Engineer: The target is a heavy metal-binding domain-containing protein from Pseudomonadota.

Target sequence: MRLLTTPTLDEPHEKGEMVYACAISGANIIRDVREAIVNTVGGRMTKYEALLDKTIGYALDALAQRAADLGYDGVLDIRLSHPTITHGALEVVATGTGFRVRKPAA

Starting minibinder: SKKVEAILRAAARYFLAVAAKYKDVNLAIRFNKDDPKLLDGDLEYTDKDGKTVFEKVLIPIPPN

Analyst: Every structure and outcome here is predicted, and none rests on measurement.

Engineer: The binder's Ile29, on its first strand, meets target Cys22 through side-chain packing and a backbone hydrogen bond. Is binding impaired by I29V?

Analyst: Not at all; predicted binding is greatly enhanced, and this mutant becomes the current lead. Val29 keeps the hydrogen bond without the packing. Binder Ala28 gains contact with target Ala23, while binder Ile7 and Phe31 ease off target Tyr20. A smaller side chain may let the paired strands settle together.

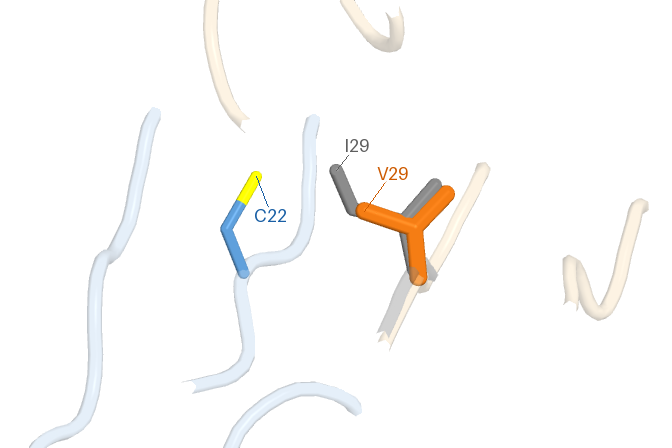
I29V beside target Cys22, with the old side chain gray, the new one orange and the target blue. These views use one predicted model apiece and draw its polar contacts as dashes; the text goes by what most predictions agree on, which may be fewer bonds.

Engineer: Binder Lys3 rests on target Tyr20, while binder Arg30 lies along the target's helical Ala62, Gln65 and Arg66 and forms a salt bridge with its Asp69. Gain, loss or no change from K3E/R30Y?

Analyst: A large predicted loss. Glu3 only grazes Tyr20, and Tyr30 keeps the helix contacts but loses the salt bridge. Either replacement could be responsible.

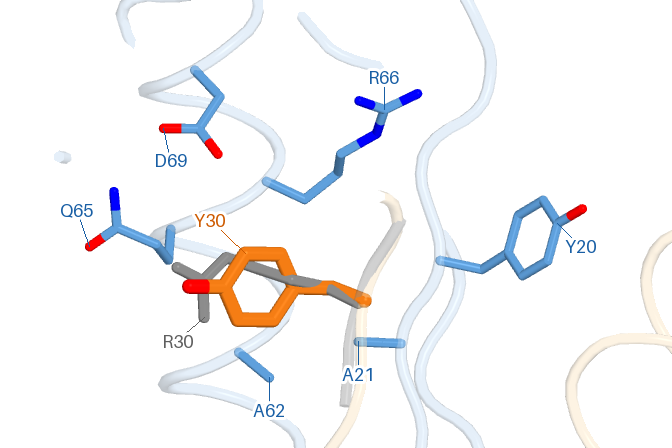
R30Y with target Ala62, Gln65, Arg66 and Asp69.

Engineer: Ile7, on the binder's helix, hardly reaches target Tyr20. Does I7M improve complementarity at the interface?

Analyst: Yes, modelled binding improves, and I7M joins the current lead. Met7 lies across target Tyr20, Ala21 and Cys22, probably because its longer, flexible chain spans a gap that isoleucine cannot.

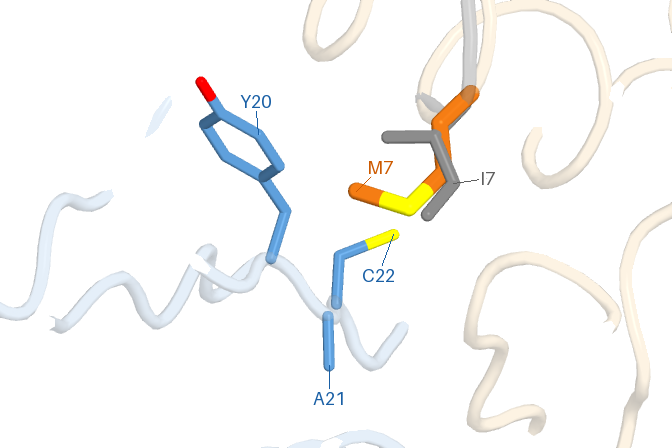
I7M with target Tyr20, Ala21 and Cys22.

Engineer: Binder Ala28 touches target Ala23 and Tyr58, and binder Arg30 now hydrogen-bonds to target Gln65 besides pairing with Asp69. Does A28W/R30M sacrifice binding strength?

Analyst: Yes, computed strength drops. Trp28 has the same neighbors as alanine, while Met30 stays against target Gln65 and Arg66 without either polar interaction. Those losses or tryptophan's bulk could explain it.

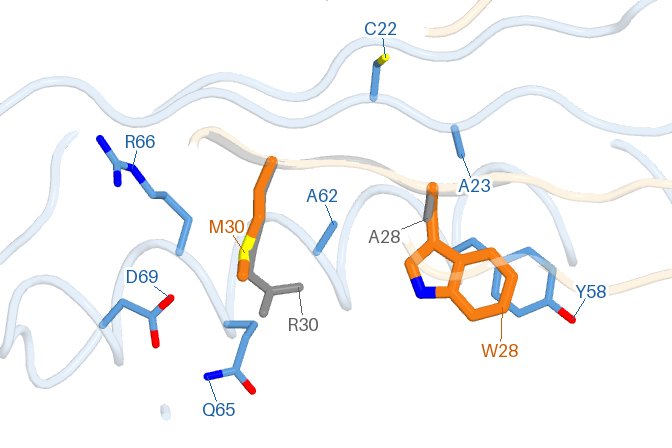
A28W/R30M with target Ala23, Tyr58, Gln65, Arg66 and Asp69.

Engineer: Asp40, on the binder's second strand, sits near the target's similarly charged Asp69. What's D40E likely to do to binding?

Analyst: Likely nothing, as the prediction is about the same. Glu40 still puts a negative charge near Asp69, so any repulsion presumably remains. The current lead keeps Asp40.

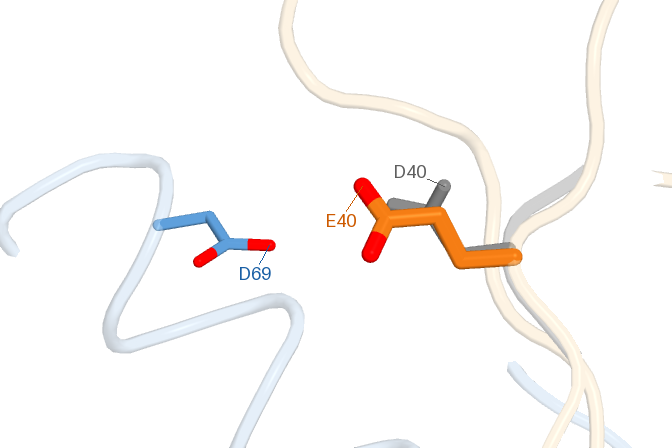
D40E near target Asp69.

Engineer: Binder Val4 nestles against target Tyr20 and Val93. Does the V4I mutant retain less affinity than the current lead?

Analyst: No, it's expected to retain about the same, and the current lead stands. Ile4 touches Tyr20 but not Val93, and binder Lys3 gains contact with Tyr20, perhaps an even trade.

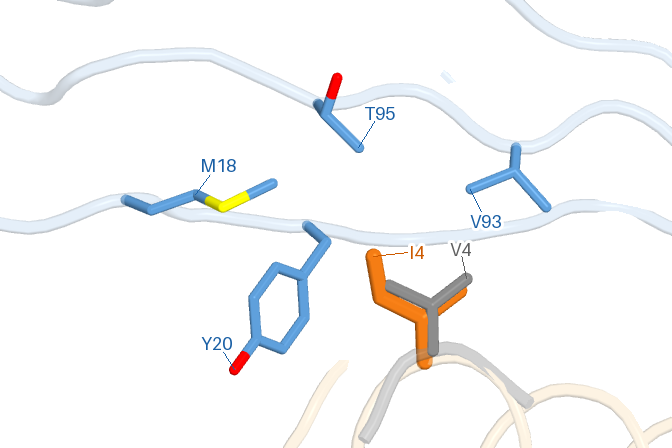
V4I with target Met18, Tyr20, Val93 and Thr95.

Engineer: Back to binder Ala28, against target Ala23 and Tyr58. Is binding impaired by A28K?

Analyst: Yes, it's predicted to be impaired. Lys28 keeps both neighbors, reaches target Ala62 and forms a salt bridge with target Asp61, so the contacts don't explain the decline. The site may prefer a small residue, which would also fit the tryptophan mutant.

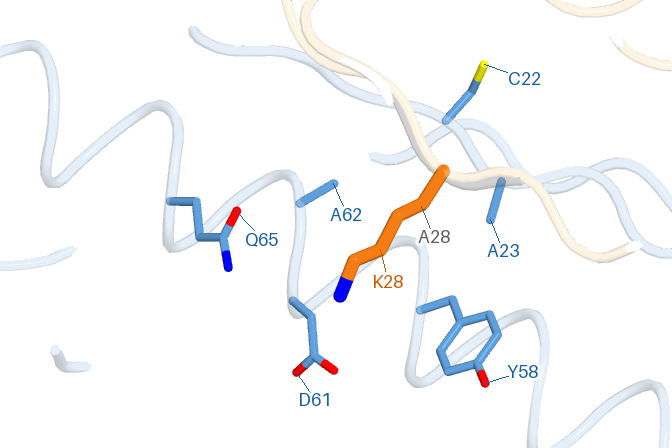
A28K with target Ala23, Tyr58, Asp61 and Ala62.

Engineer: Binder Val29 holds target Cys22 through the backbone. Gain, loss or no change from V29M?

Analyst: A predicted loss. Met29 keeps that bond and presses its side chain against Cys22, as isoleucine does. Both fare worse than valine, suggesting that bulk here hinders strand pairing.

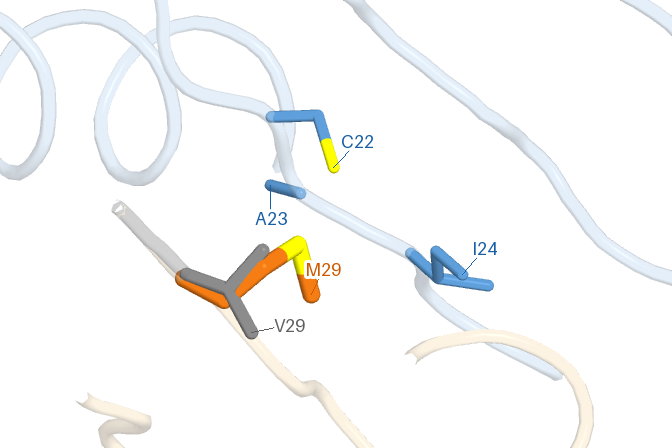
V29M with target Cys22, Ala23 and Ile24.

Engineer: Leu16, on the binder's helix, leans on Thr86 in a target loop. Does L16F improve complementarity?

Analyst: No, modelled binding worsens, although Phe16 adds target Ala27 and Ala89 to that contact. The contacts give no clear cause; the rigid ring may suit these loops less well.

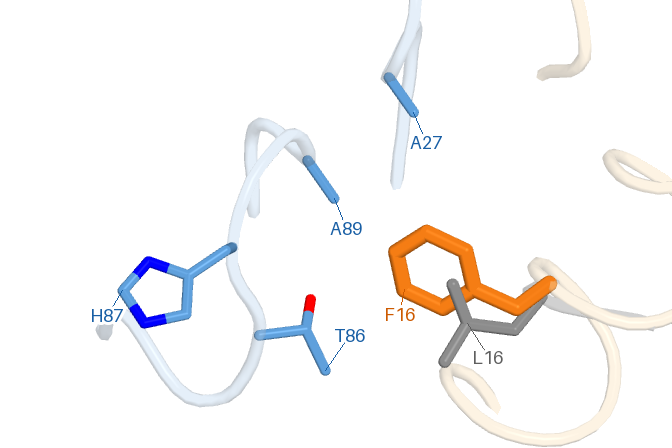
L16F with target Ala27, Thr86, His87 and Ala89.

Engineer: Binder Asp42 just brushes target Gln65. Does D42T sacrifice binding strength?

Analyst: No, predicted strength is about preserved. Thr42 makes no lasting target contact, so the position seems peripheral. The replacement isn't carried forward.

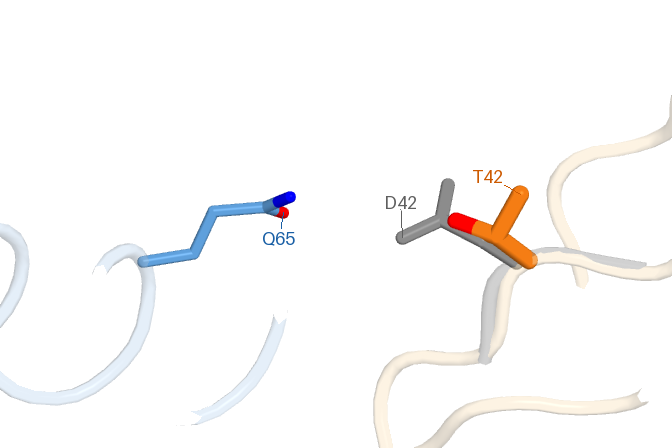
D42T with target Gln65.

Engineer: Glu44, on the binder's second strand, forms a salt bridge with target Lys54 and a hydrogen bond with target Tyr58. What's E44P likely to do to binding?

Analyst: It's predicted to diminish it sharply. Pro44 touches Tyr58 but supplies neither polar interaction. Proline also lacks a backbone amide hydrogen and may distort the strand.

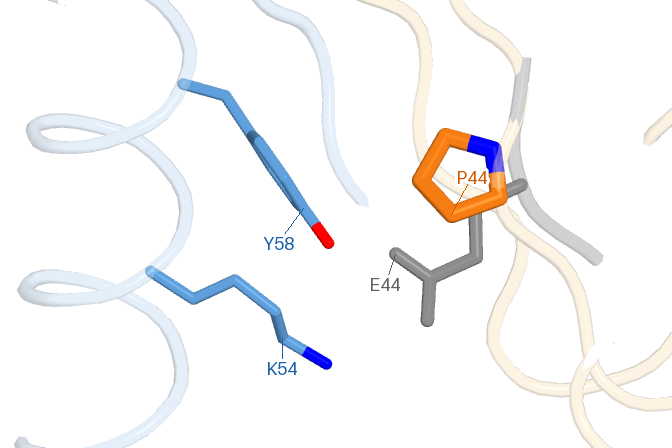
E44P with target Lys54 and Tyr58.

Engineer: Lys33, in a binder loop, lies against target Asp69. Does the K33R mutant retain less affinity than the current lead?

Analyst: No, computed affinity is much the same, and Lys33 stays. Arg33 preserves the charge and contact, which probably makes the two interchangeable, even though binder Asn32 adds a backbone hydrogen bond to target Arg66.

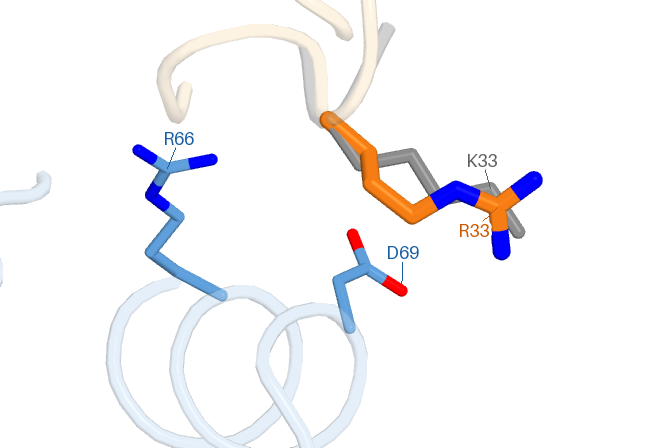
K33R with target Arg66 and Asp69.

Engineer: Binder Leu27 pairs backbone to backbone with target Ile24. Is binding impaired by L27G?

Analyst: Yes, severely, in the prediction. Gly27 keeps the bond, but contacts shift along the binder's helix: its Phe15 leaves target Ser25 and Ala89, while its Arg9 and Ala12 meet target Ile85 and Thr86, respectively. Leucine's side chain may brace the helix against the strand.

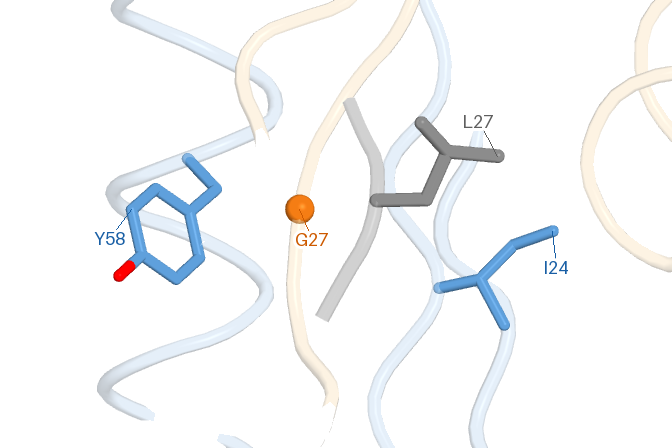
L27G with target Ile24 and Tyr58.

Engineer: Binder Phe15 covers target Ile24, Ser25, Gly26 and Ala89, and binder Arg30 has its polar links to target Gln65 and Asp69. Gain, loss or no change from F15T/R30Y?

Analyst: A computed loss. Thr15 reaches only Ile24, and Tyr30 lies on the target helix with neither link. Reduced hydrophobic coverage and lost charge pairing are both plausible causes, and this mutant can't separate them.

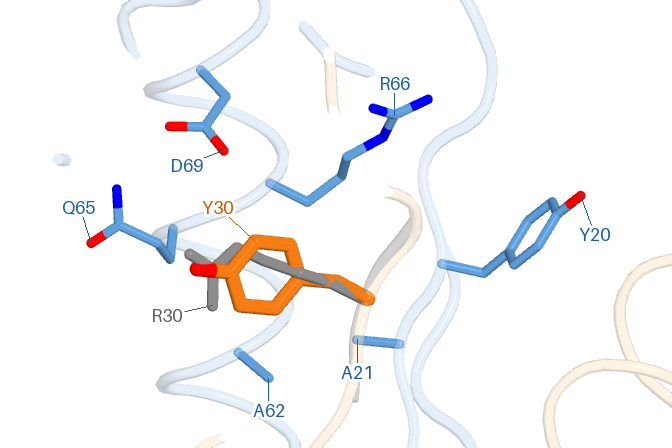
R30Y with target residues including Gln65, Arg66 and Asp69.

Engineer: Binder Val4 contacts target Tyr20 and Val93, and binder Val29 bonds to the backbone of target Cys22. Does V4I/V29A improve complementarity?

Analyst: Yes, predicted binding improves, and both replacements enter the current lead. Those contacts persist. Binder Lys3 gains Tyr20 and binder Leu8 gains Val93, though binder Ala28 leaves target Ala23. Since V4I alone is neutral, the smaller Ala29 probably drives the gain, though the two may cooperate.

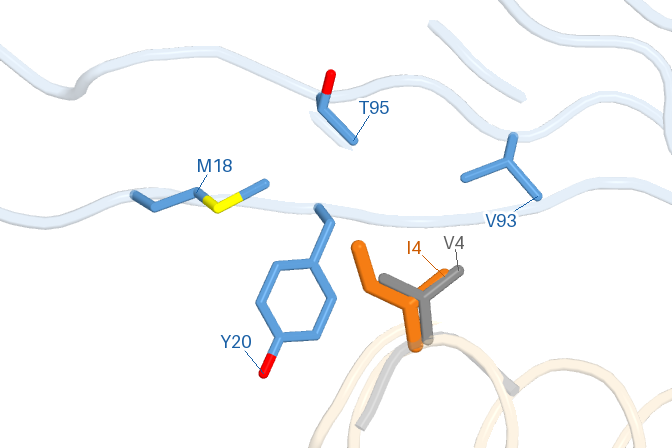
V4I among target Met18, Tyr20, Val93 and Thr95.

Engineer: Asp24, in a binder loop, has no stable target partner. Binder Phe31 touches target Tyr20 and makes a backbone hydrogen bond to target Arg66. Does D24W/F31Y sacrifice binding strength?

Analyst: No, modelled strength is roughly preserved, and the current lead stands. Tyr31 repeats phenylalanine's interactions. Trp24 reaches target Asp32, but that contact apparently adds little.

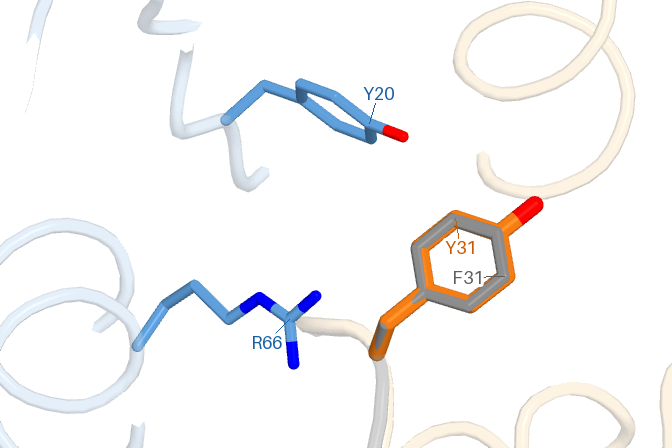
F31Y with target Tyr20 and Arg66.

Engineer: Consider binder Leu27 again, with its backbone bond to target Ile24. What's L27D likely to do to binding?

Analyst: Likely diminish it greatly, according to the prediction. This mutant can't be placed reliably on the target, so its contacts are unknown. As with glycine, losing hydrophobic support may unsettle the binder.

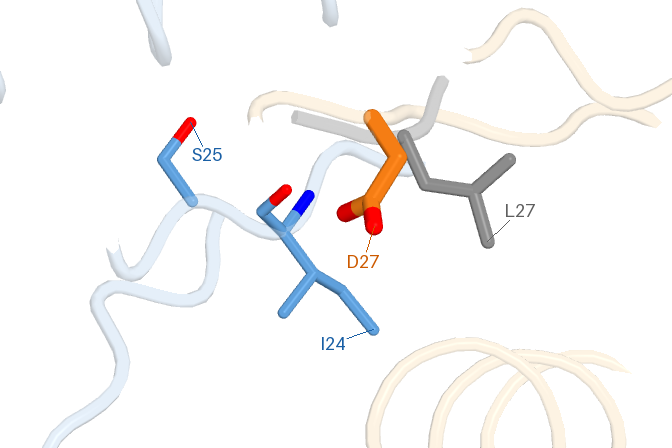
L27D, overlaid on the current lead's pose, with target Ile24 and Ser25.

Engineer: Which design comes out best overall?

Analyst: The one carrying V4I/I7M/I29A relative to the start, which it far surpasses in predicted binding.

Final sequence: SKKIEAMLRAAARYFLAVAAKYKDVNLAARFNKDDPKLLDGDLEYTDKDGKTVFEKVLIPIPPN

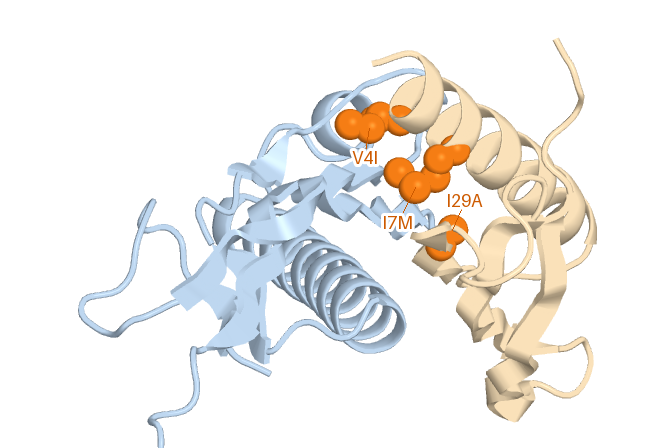
The final complex, with the target pale blue, the binder pale orange and side chains that differ from the start as orange spheres.

Engineer: What does this target want from a binder?

Analyst: The predictions favor backbone pairing of binder Val25, Leu27 and Ala29 with target Gly26, Ile24 and Cys22. Along that binder strand they prefer hydrophobic leucine at 27 and small side chains at 28 and 29.

They also favor a hydrophobic face on the binder's helix: valine or isoleucine at 4 and methionine at 7 against target Tyr20, phenylalanine at 15 over target Ile24 and Ala89, and leucine at 16 on target Thr86. Binder Leu8, never varied, covers target Pro83, Ile85 and Val93.

Facing the target helix, they favor complementary charges: binder Glu44 for target Lys54, and probably binder Arg30 for target Asp69, though Arg30 is never replaced alone. They argue against bulk at binder positions 28 and 29, phenylalanine at 16, glycine or aspartate at 27, and proline at 44. Extra contacts alone don't ensure better predicted binding.